Designing a minibinder against a DUF2591 protein

The target is a DUF2591 domain-containing protein from Alteromonadales: MKTINVETRNLNSNAIDWAIATIKGFPIKYDPMGFKTGTQAGFWIWDEAINGKMLLIGENYSPSTSWTDGGVIIENEGISLIKFDGWIAKTVDGIEAVGETPLVAAMRAYIVTNLGESTEVPEYLL

The starting binder has 66 residues and three helices: MSPLERRLRRYYRRWRRWKRERARLKADGNATDAERRALKAMADNLEREVAANGDVDDMALFIKRQ

Computed backbone of the complex, before any changes:
């Protein structure tokens, strides 16, 4: 699996969702051709050992676009949101990020806090 | 056309055939065990060949971008 370092401020939604799943320590499985899951290719949150629920990262687990997934992170981390030409998110530690939506801004701020201003992501997601 | 691109196009035709067969068997609802085994063999054979040639990442990107 090929990866690239990307500035965290430039992560697209799919890369954001993947990075957050990594930070959370979820069991991530890569299914590049859809053969493992028998369904859609991609990165899946799937605890195969217990035959757990399969969640496609970016669609079924999507904190950058789903308030259900992202709102919990905003609340638990105490992330502030400011509408200013787009959105600015600020963590309790003073880390700021911007985005076109509040979720994107907040999730970028969360990633910067946990992984820094450069994030290594699979090329597949870019 | 590069050797890699020739391989990717051949893999993609086989991958498309696998998808069509899978869809047909799912829609049929009465797939036999032999048909299910044949479908799995198609996938396993392609996956094994792609991996043996070191093409997994290139194939994944090729599928995504089609």
């Amino acid at each position: 699996m090929k990866t690239i370092n990307v500035e965290t401020r430039n992560l697209n939604s799919n890369a954001i969702d993947w990075a957050i799943a990594t930070i959370k320590g979820f069991p991530i499985k890569y299914d590049p051709m859809g053969f493992k899951t028998g369904t859609q290719a991609g990165f899946w949150i799937w605890d195969e050992a217990i035959n757990g629920k399969m969640l496609l990262i970016g669609e079924n687990y999507s904190p950058s676009t789903s308030w259900t997934d992202g709102g919990v992170i905003i609340e638990n981390e105490g992330i502030s949101l400011i509408k200013f030409d787009g959105w600015i998110a600020k963590t309790v530690d003073g880390i700021e990020a911007v985005g076109e939506t509040p979720l994107v801004a907040a999730m970028r701020a969360y990633i910067v806090t946990n992984l820094g201003e450069s994030t290594e992501v699979p090329e597949y997601l870019l | 056309m590069s050797p890699l691109e020739r391989r990717l196009r051949r893999y993609y035709r086989r991958w498309r055939r696998w998808k069509r067969e899978r869809a047909r068997l799912k829609a049929d609802g009465n797939a036999t065990d032999a048909e299910r085994r044949a479908l799995k063999a198609m996938a396993d054979n392609l996956e094994r060949e792609v991996a043996a040639n070191g093409d997994v990442d290139d194939m994944a990107l090729f599928i995504k971008r089609q």

The site centres on a target loop carrying Pro32, Met33, Phe35 and Gly38, along with Lys2 and Tyr124 near the ends of the target chain. The binder's first two helices gather around Phe35 of the target, while its third lies against target Pro32, Met33 and Tyr124.

Every structure and effect described here comes from computational prediction, with nothing measured. Each candidate carries replacements made in the baseline, the best binder so far, which at first is the starting design.

What happens to binding if we go with R22E/E47D/K64P?

Result: Predicted binding gets much weaker. In the baseline, binder Arg22 and Lys64 hydrogen-bond to the target backbone at Gly38 and Tyr124 respectively, and binder Glu47 rests against target Phe35. The candidate cannot be placed reliably. Reversing a charge, shortening a packing side chain and putting proline in a helix could each contribute.

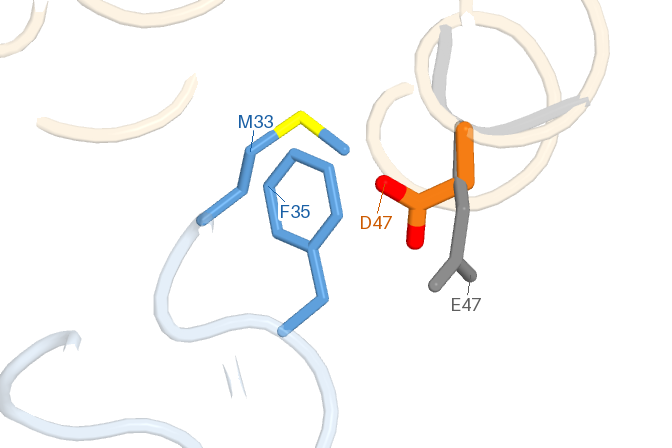
E47D near target Met33 and Phe35, overlaid on the baseline pose, with the old side chain gray, the new one orange and target residues blue. The close-ups each come from a single predicted structure, whose polar contacts are dashed; some don't hold up in repeat predictions, and the text doesn't count them.

Is the D57E/M59R/K64R version a better binder than the baseline?

Result: No, it is predicted to be far poorer. Before the change, binder Asp57 bonds to the backbone of target Lys2, binder Met59 lies against target Met33, and binder Lys64 holds target Tyr124. No dependable arrangement emerges afterwards. A charged arginine beside the nonpolar Met33 is a plausible problem, though it is not tested alone.

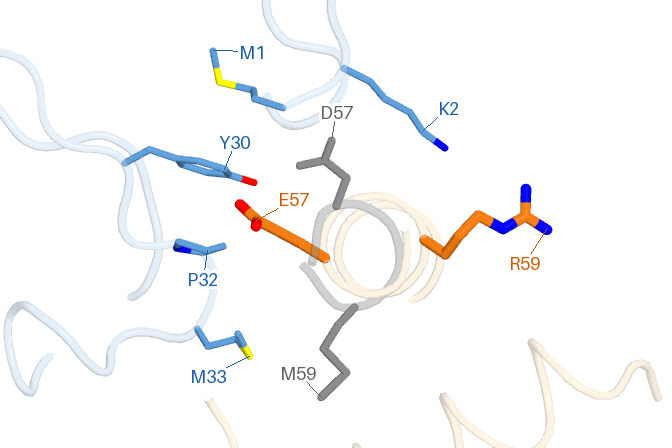
D57E and M59R overlaid on the baseline pose, with target Met1, Lys2, Tyr30, Pro32 and Met33.

Does W15F/A60V leave binding unchanged?

Result: No, computed binding drops sharply, and the binder's position becomes uncertain. Binder Trp15 normally touches target Phe35 and bonds to the backbone of target Met33, but phenylalanine lacks the ring NH for that bond. Binder Ala60 sits against target Pro32 and Tyr124, where a branched valine may not fit.

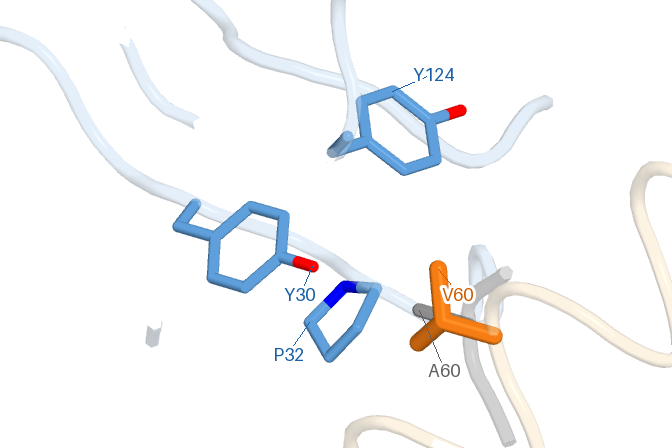
A60V beside target Tyr30, Pro32 and Tyr124.

How does A43R/D57Q/K64N stack up against the baseline?

Result: Far behind it in predicted binding. The original binder residues meet target Phe35, Lys2 and Tyr124 respectively, so the replacements disturb separate parts of the site together. With no trustworthy model of the new complex, the loss cannot be assigned to any one of them.

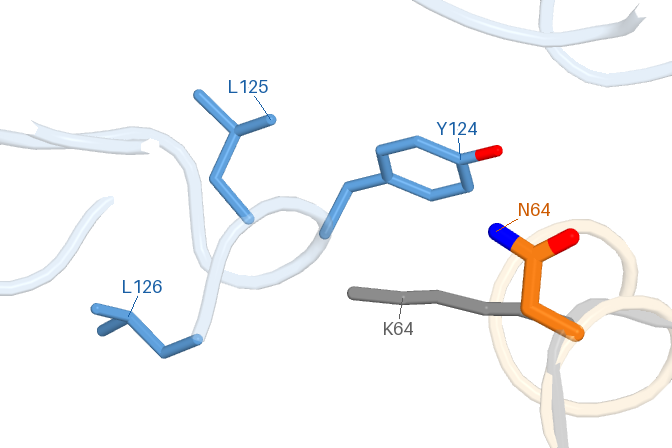
K64N overlaid on the baseline pose, beside target Tyr124, Leu125 and Leu126.

Would you expect W15V/R22S/D57E to improve, impair or maintain binding?

Result: It is predicted to impair binding. Binder Val15 still touches target Phe35 but cannot bond to the Met33 backbone, and binder Ser22 no longer reaches target Gly38. Binder Glu57 touches target Met1 and bonds to its backbone instead of that of Lys2, while binder Val56 loses target Pro32. The thinner hold on the loop probably outweighs the new contact.

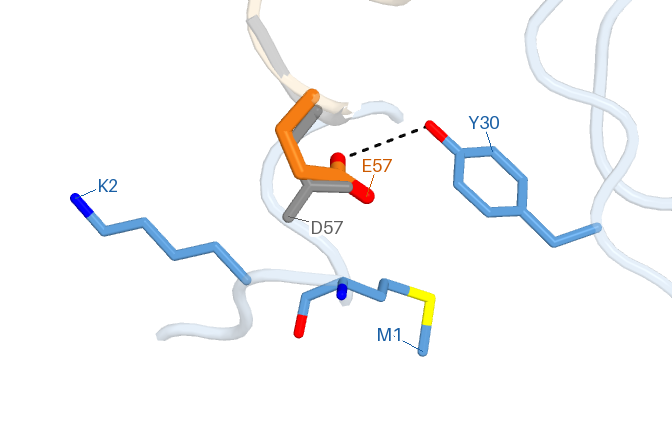
D57E with target Met1, Lys2 and Tyr30.

What happens to binding with W15V/D58E/K64R?

Result: Modelled binding gets weaker. Binder Arg64 keeps the hydrogen bond and packing that lysine makes with target Tyr124, and binder position 58 has no lasting contact either way. Binder Val15 again keeps target Phe35 but gives up the bond to Met33, and binder Arg22 loses its bond to target Gly38. Removing the tryptophan is the likeliest cause.

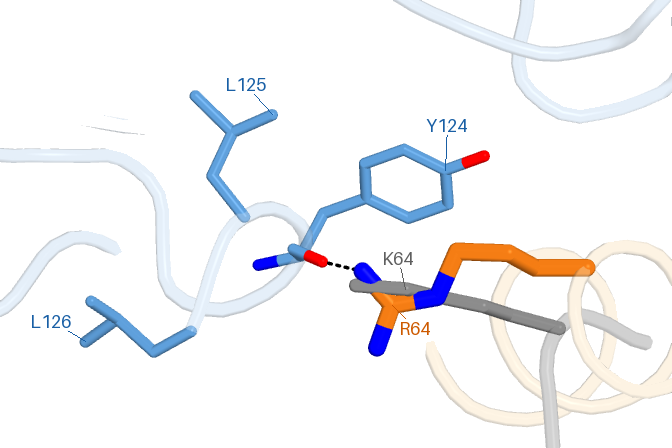
K64R with target Tyr124, Leu125 and Leu126.

Does E47K/D57A make a better binder than the baseline?

Result: No, the prediction is for a much poorer one, without a reliable placement. Lysine reverses the charge of binder Glu47, which lies against target Phe35, and alanine removes the carboxylate of binder Asp57 beside target Lys2. Both make the binder more positive, but their local effects could matter just as much.

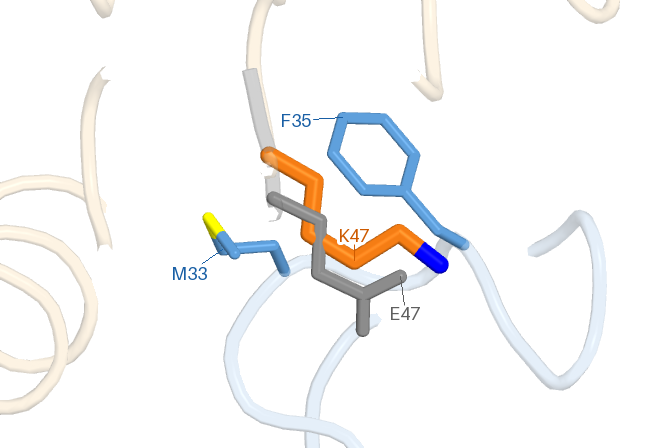
E47K near target Met33 and Phe35.

Does R22L/N45D/M59L leave binding unchanged?

Result: No, predicted binding goes up, and this candidate becomes the baseline. Binder Leu22 only grazes target Gly38, but binder Lys26, a helical turn along, takes over the backbone hydrogen bond. Binder Leu59 keeps the nonpolar contact with target Met33, although binder Ile63 loosens from it. Binder position 45 stays off the target. Leucine may suit Met33 better than the more flexible methionine does, but no replacement is isolated.

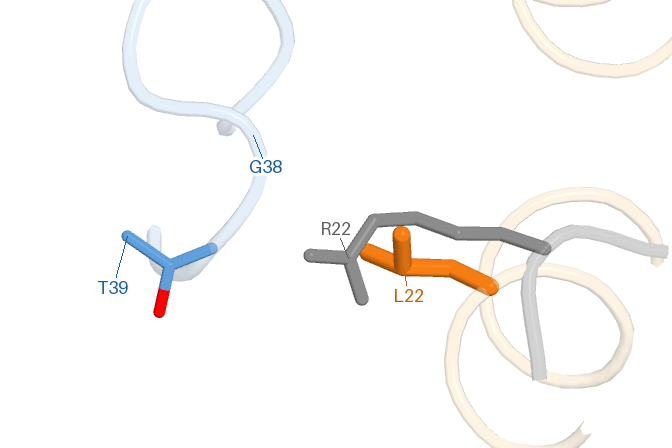
R22L beside target Gly38 and Thr39.

How does A43V/D57Q/K64Q compare with this baseline?

Result: It falls far behind in computed binding, with no well-defined complex. Binder Asp57 only brushes target Met1, Lys2 and Tyr30 in this baseline, so suspicion falls more on the other replacements. Valine may crowd target Phe35 where binder Ala43 fits, and glutamine may not reproduce the hold of binder Lys64 on target Tyr124.

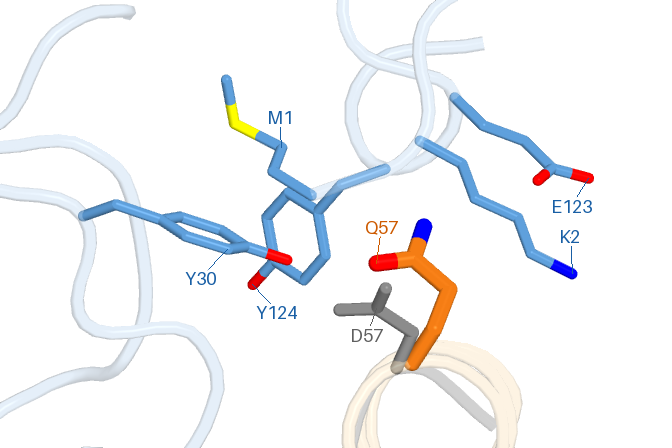
D57Q with target Met1, Lys2, Tyr30, Glu123 and Tyr124.

Is L22N/E35D likely to improve, impair or maintain binding?

Result: It is predicted to improve binding, and both replacements join the baseline. Where leucine hardly reaches target Gly38, binder Asn22 forms a hydrogen bond to its backbone. Glycine offers no side chain to pack against, so a polar amide makes a sensible partner. Binder position 35 has no steady contact before or after, which makes the new bond the likelier explanation.

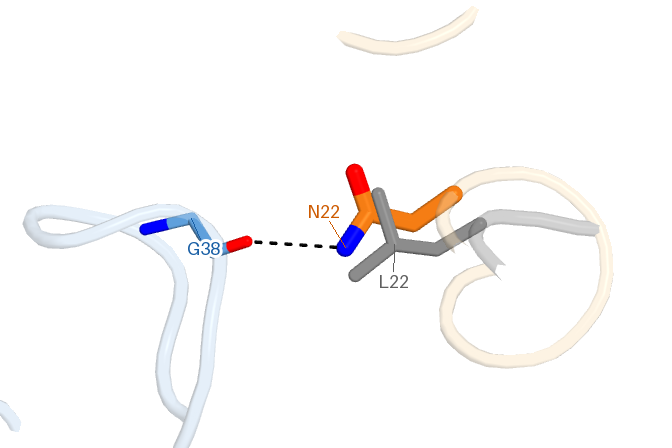
L22N beside target Gly38.

What happens to binding if we choose R20N/F62Y/I63N?

Result: Modelled binding improves, and all three replacements are carried forward. Binder positions 20 and 62 remain without lasting target contacts, and binder Asn63 skims target Met33 just as isoleucine does. The unchanged binder Trp15 gains packing against Met33. That suggests an indirect adjustment, since the replaced residues' own contacts do not explain the gain.

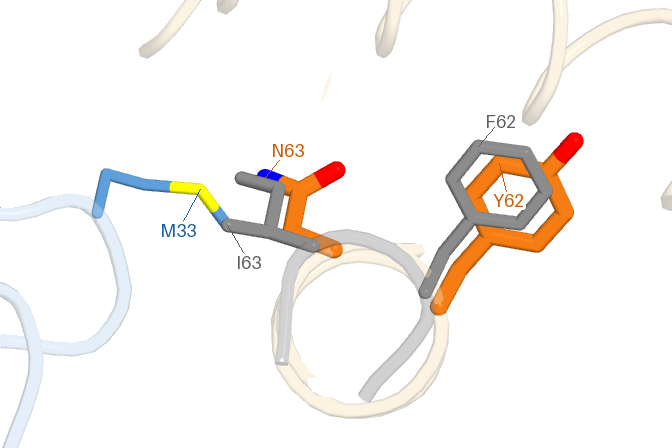
I63N and F62Y shown with target Met33.

Is the W18Y/A60V version a better binder than the baseline?

Result: No, it is expected to be far poorer, and its placement is unresolved. Binder Trp18 covers target Gly34 and Phe35 in the baseline, and tyrosine offers a smaller ring surface. Valine again adds bulk against target Pro32 and Tyr124. A second large loss with A60V suggests that space there is tight.

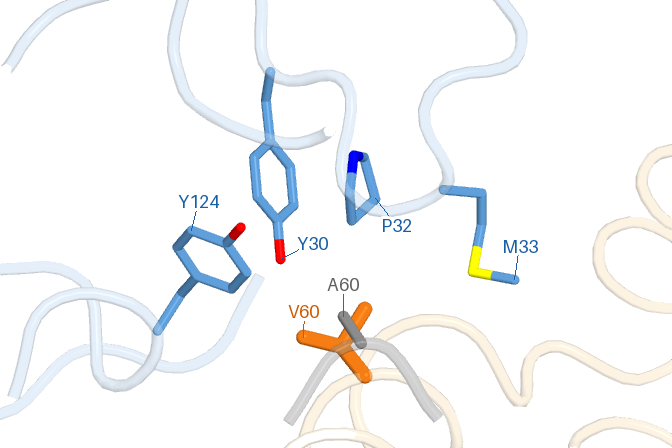
A60V with target Tyr30, Pro32, Met33 and Tyr124.

Does L46M/E47D/L59G leave binding unchanged?

Result: No, predicted binding goes down steeply, leaving no reliable contacts to inspect. In the baseline, binder Glu47 lies against target Phe35, which binder Leu46 only grazes, and binder Leu59 meets target Met33. Glycine removes that last side chain and tends to destabilize helices, while the shorter aspartate may cover Phe35 less well.

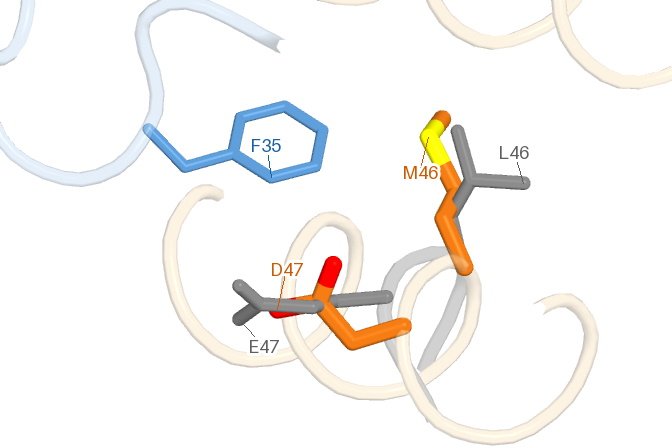
E47D and L46M overlaid on the baseline pose, beside target Phe35.

How does E47Q/A60V/N63Q stack up against the baseline?

Result: Far behind it in modelled binding, with no settled position on the target. Glutamine preserves the length of binder Glu47 beside target Phe35 but removes its charge, and binder Asn63 has little contact with target Met33 to lose. Crowding of target Pro32 and Tyr124 by valine fits the earlier candidates, although every replacement of Glu47 also accompanies a large loss.

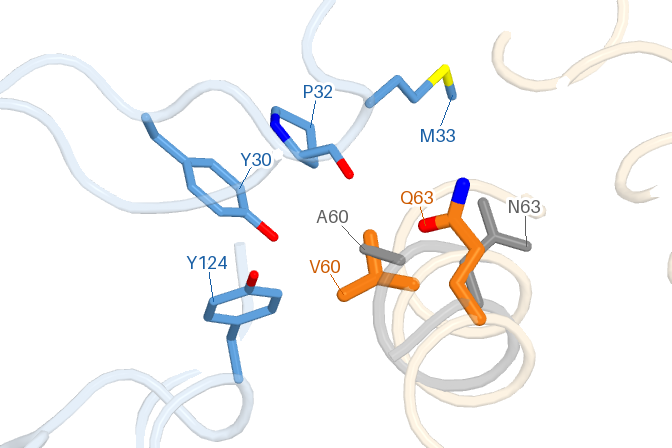
A60V and N63Q with target Tyr30, Pro32, Met33 and Tyr124.

Would you estimate that W15Y/L61F/K64R improves, impairs or maintains binding?

Result: It is predicted to impair binding severely, and no convincing complex emerges. Binder Trp15 touches target Met33 and Phe35 while bonding to the Met33 backbone, a geometry tyrosine may not match. Phenylalanine enlarges binder Leu61 against target Glu123 and Tyr124. K64R preserves the Tyr124 contacts in an earlier candidate, so the aromatic replacements seem the likelier causes.

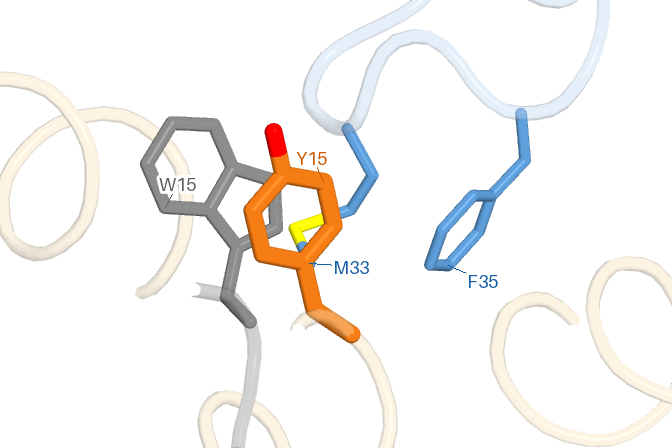
W15Y beside target Met33 and Phe35.

What happens to binding with V56D/A60L/N63S?

Result: Computed binding gets much weaker, and the binder cannot be positioned with confidence. Binder Val56 and Ala60 give target Pro32 a nonpolar surface in the baseline, with Ala60 also meeting target Tyr124. Aspartate brings charge to that patch and leucine brings bulk. Either seems more disruptive than changing binder Asn63, at the fringe of target Met33.

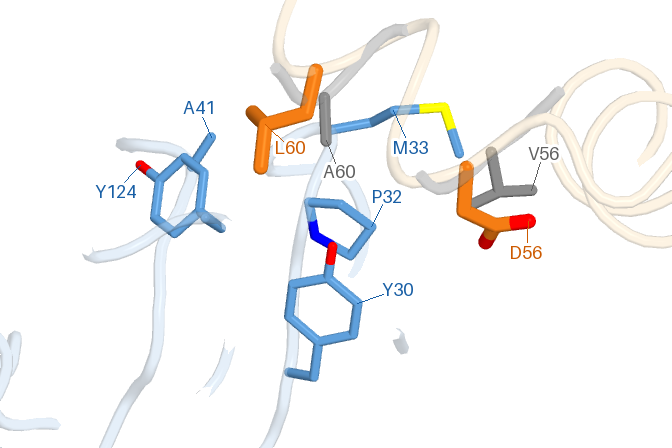
A60L and V56D with target Tyr30, Pro32, Met33, Ala41 and Tyr124.

Does K26R/A43R/L61M give a better binder than the baseline?

Result: No, it is predicted to be poorer. Binder Arg43 still meets target Phe35, and binder Met61 keeps target Glu123 and Tyr124. However, binder Arg26 loses the bond to target Gly38, and binder Asp57 loses its packing on target Met1 and its bond to Lys2. New contacts from binder Tyr11 and Val56 to target Met33 apparently do not compensate.

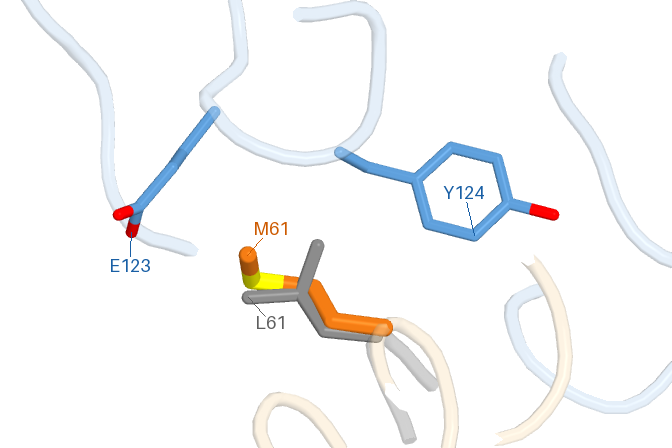
L61M beside target Glu123 and Tyr124.

The best design overall carries R20N/R22N/E35D/N45D/M59L/F62Y/I63N. It has a confidently modelled interface and is predicted to bind far better than the start. Its sequence is: MSPLERRLRRYYRRWRRWKNENARLKADGNATDADRRALKAMADDLEREVAANGDVDDLALYNKRQ

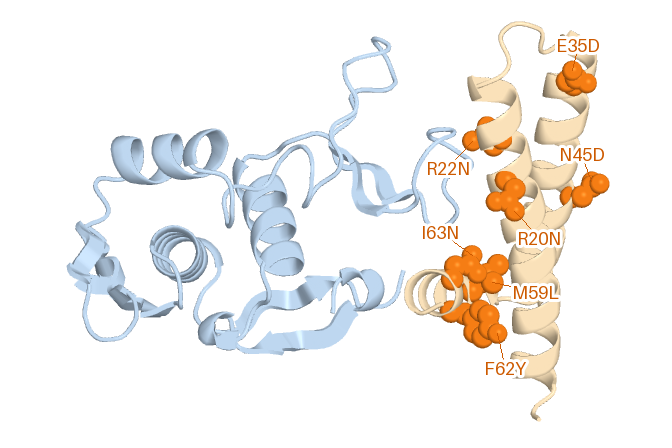
The whole final complex, with the target pale blue, the binder pale orange and side chains that differ from the start as orange spheres.

The predictions favor a binder that fits closely around target Pro32, Met33, Phe35 and Tyr124 and makes hydrogen bonds to the nearby backbone. Because replacements always come in groups, the preferences at single positions are inferences. On the binder's first helix, they favor Trp15 for both packing and bonding at target Met33, Trp18 over target Gly34 and Phe35, and donors such as Asn22 and Lys26 facing target Gly38. On the second, binder Ala43 and Glu47 are the preferred neighbours of target Phe35, although arginine can be accommodated at 43.

On the binder's third helix, the predictions favor aliphatic Val56, Leu59 and Leu61 around a small Ala60, with Asp57 and Lys64 reaching the target backbone at Lys2 and Tyr124 respectively. They argue against enlarging binder position 60, replacing binder Trp15 or Glu47, putting charge at 56 or 59, and introducing glycine or proline at this helix's contact positions.